Engineer: The target is a bacterial TrmO family methyltransferase: MIILKPNGYVYNSIDEPTDDNWNKVTSIIKLDNNFSKEALIGLNEFSHVEIFFHFHKLDDSKICTAARHLRNNKSFPKVDVFAQRGKNRPNKIGAAICKLIKVEDMSLEINGLDAINGTPVLDIKPVFREYQPQNVEQPAWVSELMKDYF

The starting minibinder is: GGGDDDAENQRASEMLFGFHREMAGEAMRRFAAAHPNASREAVRAALKREYRAFKRRQGADPDAESEEERSLFDMYFRVLYPRFERVVAANQ

Here is the predicted structure of the unmutated complex.
Amino acid sequence: MIILKPNGYVYNSIDEPTDDNWNKVTSIIKLDNNFSKEALIGLNEFSHVEIFFHFHKLDDSKICTAARHLRNNKSFPKVDVFAQRGKNRPNKIGAAICKLIKVEDMSLEINGLDAINGTPVLDIKPVFREYQPQNVEQPAWVSELMKDYF
Amino acid sequence: GGGDDDAENQRASEMLFGFHREMAGEAMRRFAAAHPNASREAVRAALKREYRAFKRRQGADPDAESEEERSLFDMYFRVLYPRFERVVAANQ
């Protein structure tokens, strides 16, 4: 058994799930009181951070166990859980690379996190250029799926 | 002092985060409905009044505000302000 404890929580103006315009959403991650502001030393040297978070409002009964049409839209192909990034997945882990705007006290301000207000944060990592792949290929349906997402 | 300053900063951050988690969004929605033409500064002042009231209910001094707390308030306000704009737009 693996037990994960939140490192902090998301605050933003988005209370309900949405599929659009996450590039317009600015969020704050407030670190849990078990940390001090020294935990964020050096982070402001980076332009981007990767945020790992938990889809905490998802009911276990809604976990995807078979291939389904993405966004319940028959114009998208049926894919199973690991060929997609949707919230209905076994361990409910989300991840996003976000622009880091500011580090202040025990908080960081970021842009582009596709998580709603109140979402627990599991981990924060700086983005290193060396981890970013080049010449990424993807099926054409991904481009349509992501059209207005960011 | 590191210890005393850290404890005060932790309390202020916790207080402000609590306010934003529990109340600030609804306060913003109510103010937008009542005052759809309010300037950004008027919206900020209204939210600050709500935050000061929240501090009183929690047993804190609403008039005690460090520069760090003020900076955090403005950071959270900047993030929340789009909700005012959305409520105003939805009432058009």

Analyst: All structures and binding outcomes here are computed, not measured.

Engineer: Do binder substitutions F17W and V79H together do anything to binding?

Analyst: Yes, they are predicted to weaken it greatly. In the parent sequence, Phe17 on helix 1 rests against target Lys30, while Val79 on helix 4 meets target Tyr11, Asn12, Thr26 and Ile28. Polar histidine may fit that patch poorly, but no reliable complex emerges, and the two effects cannot be separated.

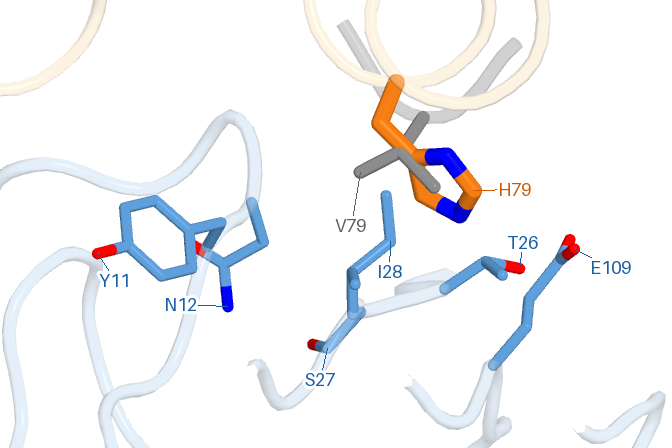
V79H near target Tyr11, Thr26 and Ile28, with the old side chain gray, the new one orange and target residues blue. The close-ups each come from a single predicted structure, whose polar contacts are dashed; the text follows the consensus of the predictions, so the two can differ.

Engineer: Which way does binding move with L72H and R86E?

Analyst: Sharply downward, in the prediction. On helix 4, Leu72 lies against target Glu104 and Asp105, and Arg86 hydrogen-bonds to target Ser13. Losing either contact could matter, though the variant's placement is uncertain.

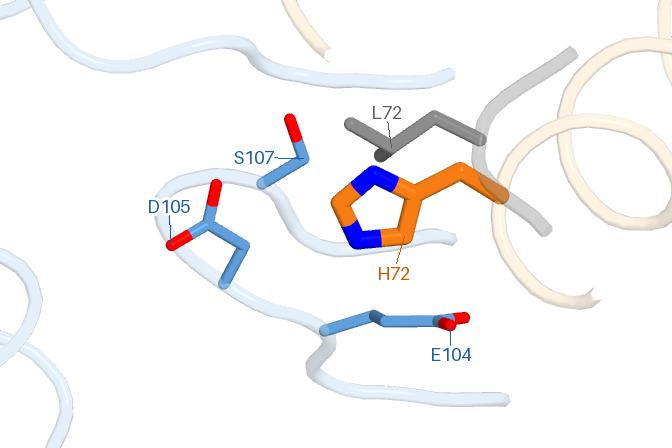
L72H beside target Glu104 and Asp105.

Engineer: Is the binder worse after Y76F?

Analyst: Yes, it is expected to bind worse. Tyr76 on helix 4 contacts target Tyr11 and Ile28. Only a hydroxyl is removed, and without a trustworthy new structure, the contacts don't explain the loss.

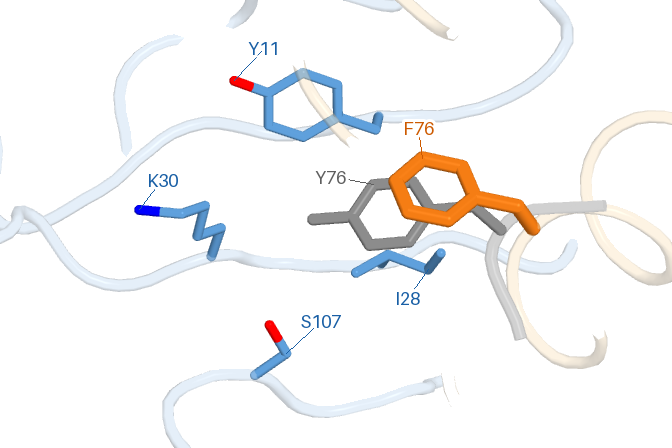
Y76F near target Tyr11 and Ile28.

Engineer: Does A24V favor binding or disfavor it?

Analyst: It disfavors predicted binding. Ala24 on helix 1 just grazes target Tyr11. Branched valine may need more room than is available, but there is no dependable complex to confirm that.

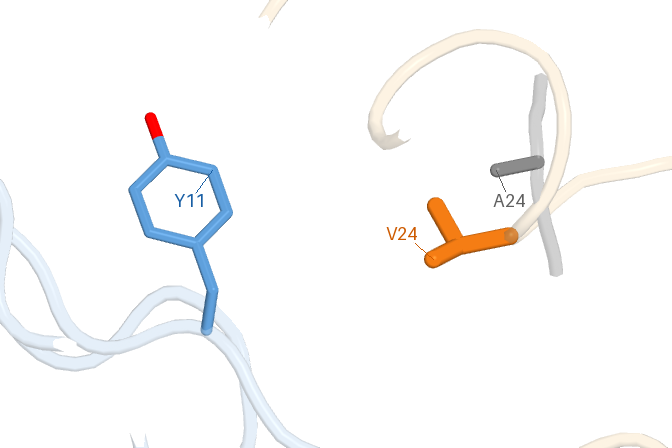
A24V beside target Tyr11.

Engineer: How would binding shift with H20F and Y76E?

Analyst: It is predicted to weaken greatly, with no clear binding arrangement. Phenylalanine cannot make the hydrogen bond from helix 1's His20 to target Tyr11, and glutamate would bring charge beside nonpolar target Ile28. Either could be responsible.

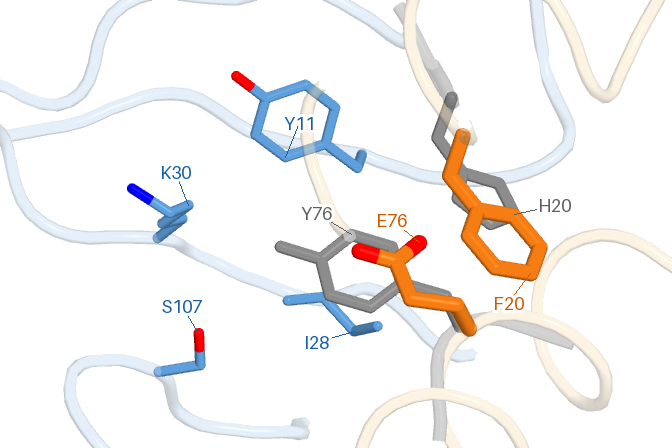
H20F and Y76E near target Tyr11 and Ile28.

Engineer: Should E14D with Y76V be avoided?

Analyst: No, the pair boosts predicted binding and enters the parent sequence. Asp14 on helix 1 keeps glutamate's hydrogen bond to target Asn33 and adds a salt bridge to target Lys30. The smaller Val76 only brushes target Ile28, while binder Phe17 now reaches target Tyr11 and Ile28, perhaps using the vacated space. Binder Arg21 replaces His20 as the hydrogen-bond partner of target Tyr11.

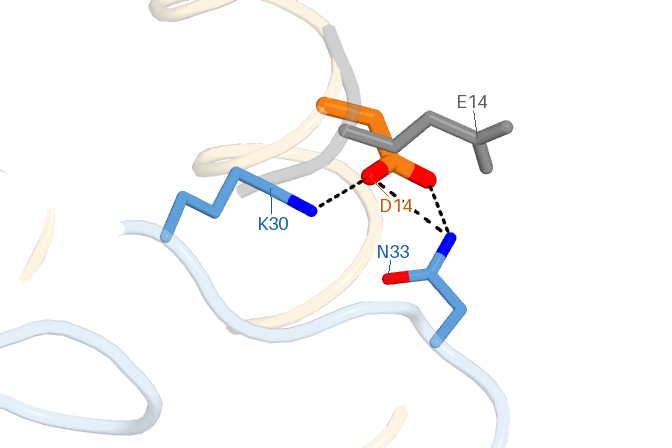
E14D with target Lys30 and Asn33.

Engineer: Do M75V and R78K change binding at all?

Analyst: Yes, modelled binding weakens. On helix 4, Met75 spans target Ile28, Glu104 and Glu109, whereas the shorter valine reaches only Ile28. Lys78 keeps arginine's salt bridge to target Glu109, so lost packing is a plausible cause, though neither substitution is tested alone.

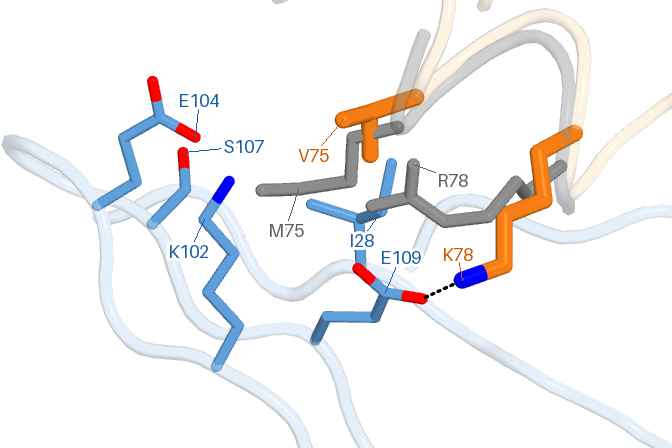
M75V and R78K near target Ile28, Glu104 and Glu109.

Engineer: In which direction does E68F take binding?

Analyst: Steeply upward, by prediction, and the parent sequence takes it on. Glu68 on helix 4 hardly reaches target Glu104, while phenylalanine lies against both Glu104 and Asp105. It probably helps by removing a negative charge beside two acidic residues, and perhaps through added packing.

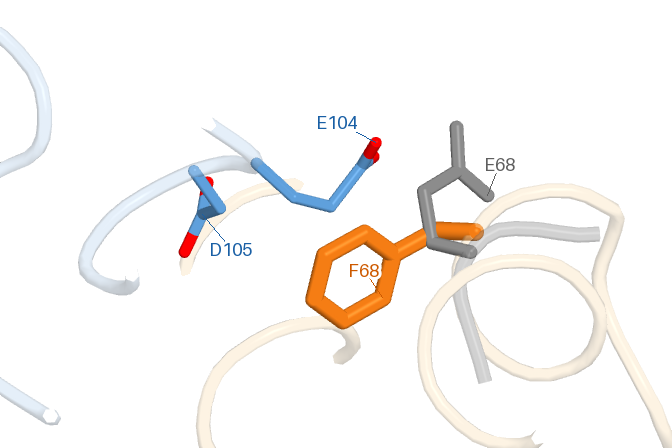
E68F beside target Glu104 and Asp105.

Engineer: Is the binder worse than that parent sequence after H20V and R86L?

Analyst: Yes, computed binding is worse. Val20 still touches target Tyr11 but loses histidine's hydrogen bond to the backbone of target Asn12. Leu86 likewise loses arginine's bond to the backbone of target Ser13. Nonpolar side chains cannot supply these bonds, which may explain the decline.

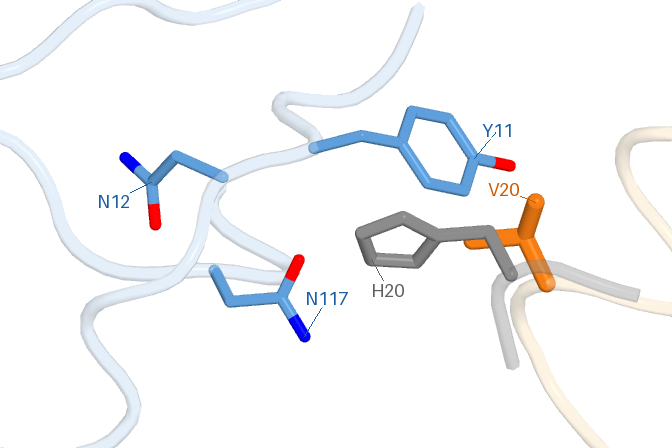
H20V near target Tyr11 and Asn12.

Engineer: Is N9I with R83K favorable or unfavorable?

Analyst: Unfavorable, the prediction says. On helix 1, Ile9 settles against target Asp105 and Met106, where asparagine only skims Asp105. On helix 4, Lys83 retains the salt bridge to target Asp15 but drops arginine's hydrogen bond to the backbone of target Asn12. Charge alone may not suffice there, although Ile9 could also be at fault.

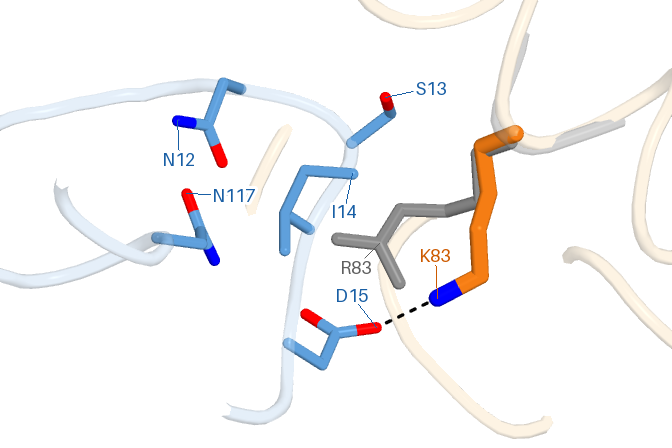
R83K near target Asn12, Ser13 and Asp15.

Engineer: What would happen to binding with F17M?

Analyst: It is expected to fall steeply. Methionine keeps Phe17's contacts with target Tyr11 and Lys30 but misses Ile28, and two hydrogen bonds disappear elsewhere. A flexible chain seems a poor replacement for a flat ring spanning all three residues.

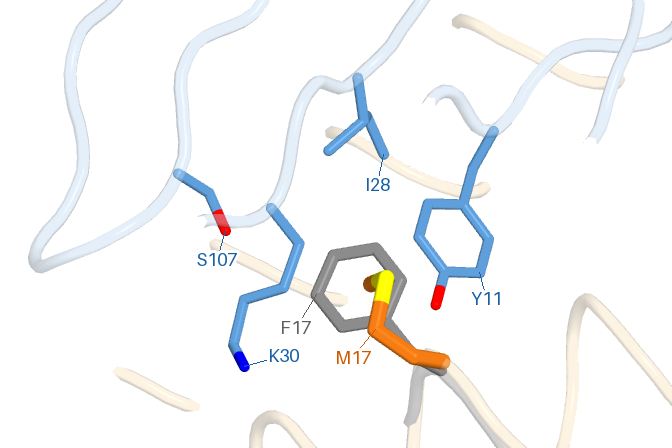
F17M with target Tyr11, Ile28 and Lys30.

Engineer: Should F17Y with R83S be avoided?

Analyst: Yes, predicted binding drops heavily. Tyr17 preserves the ring's contacts and adds a hydrogen bond to target Ser107, but binder Asp14 loses its salt bridge to target Lys30. The short Ser83 also gives up arginine's links to target Asn12 and Asp15. Those losses appear to outweigh the new bond.

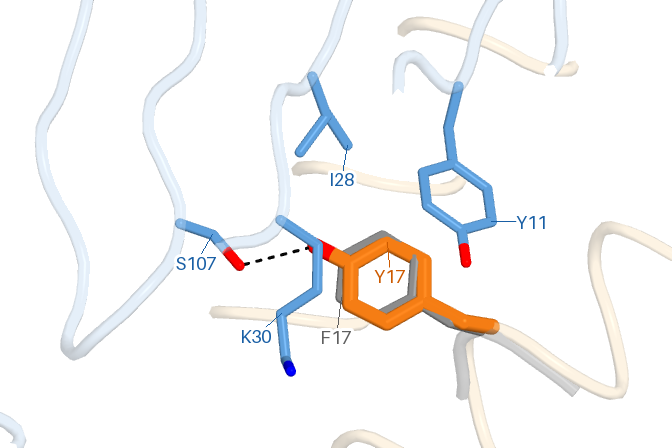
F17Y with target Tyr11, Ile28, Lys30 and Ser107.

Engineer: Does V76Y do anything to binding?

Analyst: Yes, it greatly weakens modelled binding. Tyrosine contacts target Tyr11 and Ile28 more fully than valine, but binder Phe17 loses Ile28. This suggests the small residue is useful because it leaves room for its neighbor.

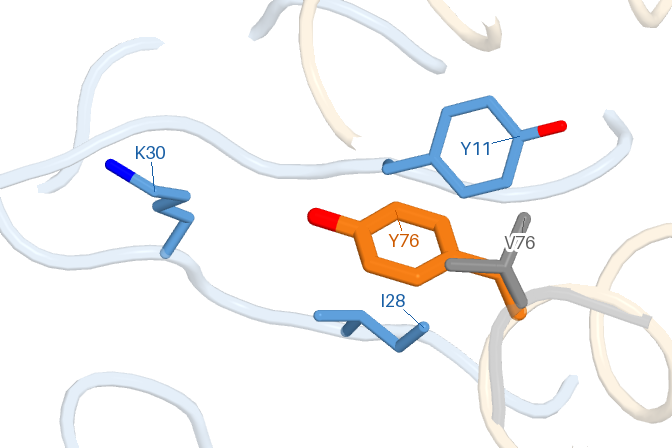
V76Y near target Tyr11, Ile28 and Lys30.

Engineer: Which way does binding go with R21L?

Analyst: Downward, as computed. Leucine on helix 1 trades arginine's hydrogen bond to target Tyr11 for packing, and binder His20 loses its bond to target Asn12. This position may prefer a polar side chain.

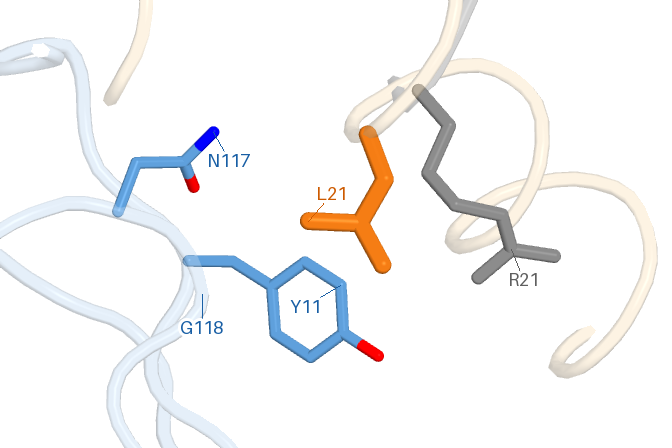
R21L near target Tyr11 and Asn117.

Engineer: Does F68I leave the binder worse off?

Analyst: No, it is predicted to bind better, and Ile68 joins the parent sequence. It touches target Glu104 and Asp105 more lightly than phenylalanine, while binder Ser71 and Leu72 gain contact with Glu104, and binder Met75 with target Ser107. A smaller uncharged residue may let helix 4 sit more snugly.

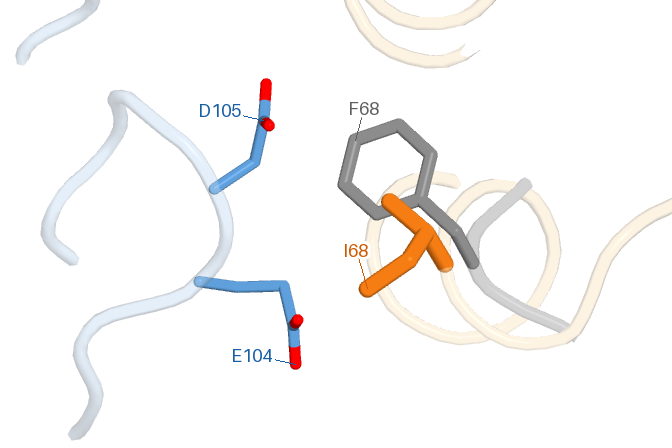
F68I beside target Glu104 and Asp105.

Engineer: Does R83H help binding or hinder it?

Analyst: It hinders predicted binding. Arginine engages target Asn12, Ser13 and Asp15, whereas histidine merely grazes Ser13. Being shorter and mostly neutral, it probably cannot hold this loop.

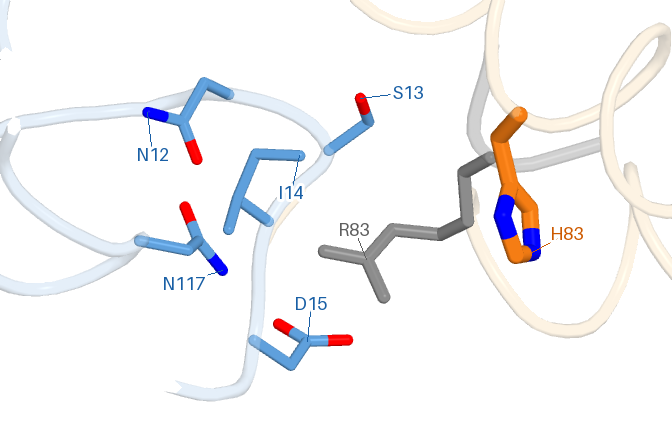
R83H near target Asn12, Ser13 and Asp15.

Engineer: How would binding shift with R21D and P82E?

Analyst: It is expected to strengthen, and both pass into the parent sequence. Binder position 21 has only glancing contact with target Tyr11, before and after. On helix 4, Pro82 scarcely meets target Ser13, but Glu82 rests on target Thr26 and hydrogen-bonds to its side chain and backbone. Replacing proline may also steady the helix, though neither substitution's share is isolated.

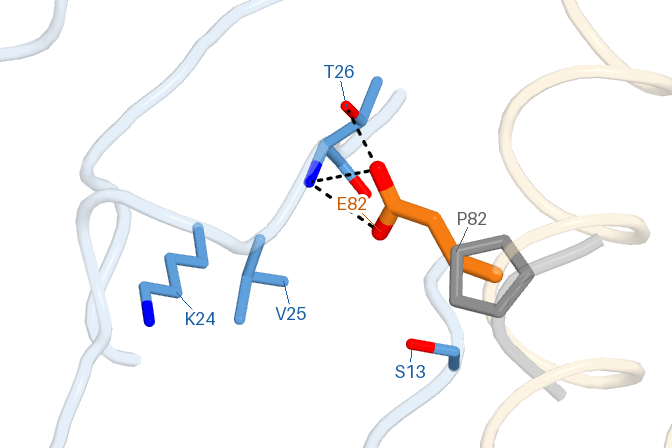
P82E near target Ser13 and Thr26.

Engineer: Should V76Y be avoided in this parent sequence?

Analyst: Yes, computed binding drops sharply. Tyrosine presses against target Ile28, which valine only brushes, and binder Phe17 again loses that contact. The two rings appear to compete for space.

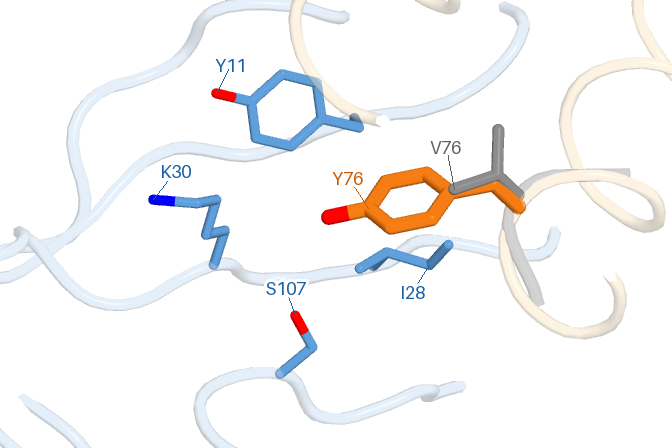
V76Y near target Tyr11, Ile28 and Ser107.

Engineer: Which design ranks highest across the rounds?

Analyst: The one carrying E14D, R21D, E68I, Y76V and P82E, predicted to bind far better than the start: GGGDDDAENQRASDMLFGFHDEMAGEAMRRFAAAHPNASREAVRAALKREYRAFKRRQGADPDAESEIERSLFDMVFRVLYERFERVVAANQ

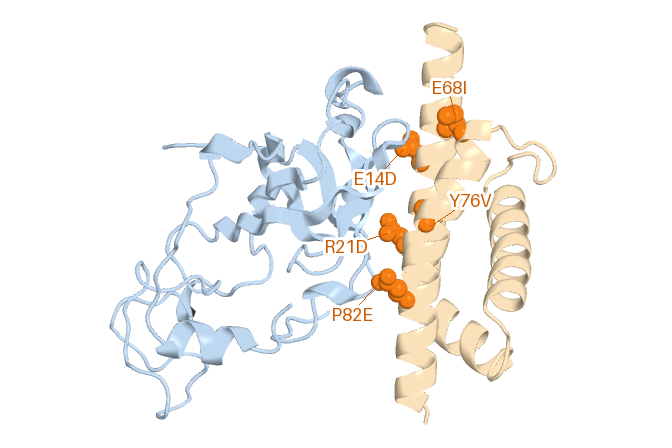
The final complex, with the target pale blue, the binder pale orange and side chains that differ from the start as orange spheres.

Engineer: What does this target want from a binder?

Analyst: The predictions favor a nonpolar center around target Ile28, built from binder Phe17, Met75 and Val79, with a small Val76 leaving room. Beside target Glu104 and Asp105, they favor uncharged, medium-sized residues, as in binder Ile68 and Leu72.

Polar partners surround that center: binder Asp14 for target Lys30 and Asn33, binder Arg78 for target Glu109, binder Glu82 for target Thr26, and binder Arg83 for target Asn12 and Asp15.

On the binder, the predictions argue against an aromatic ring at 76, glutamate at 68, methionine at 17, leucine at 21, valine at 24 and shorter replacements for Arg83. They also suggest judging each new contact by what its neighbors lose.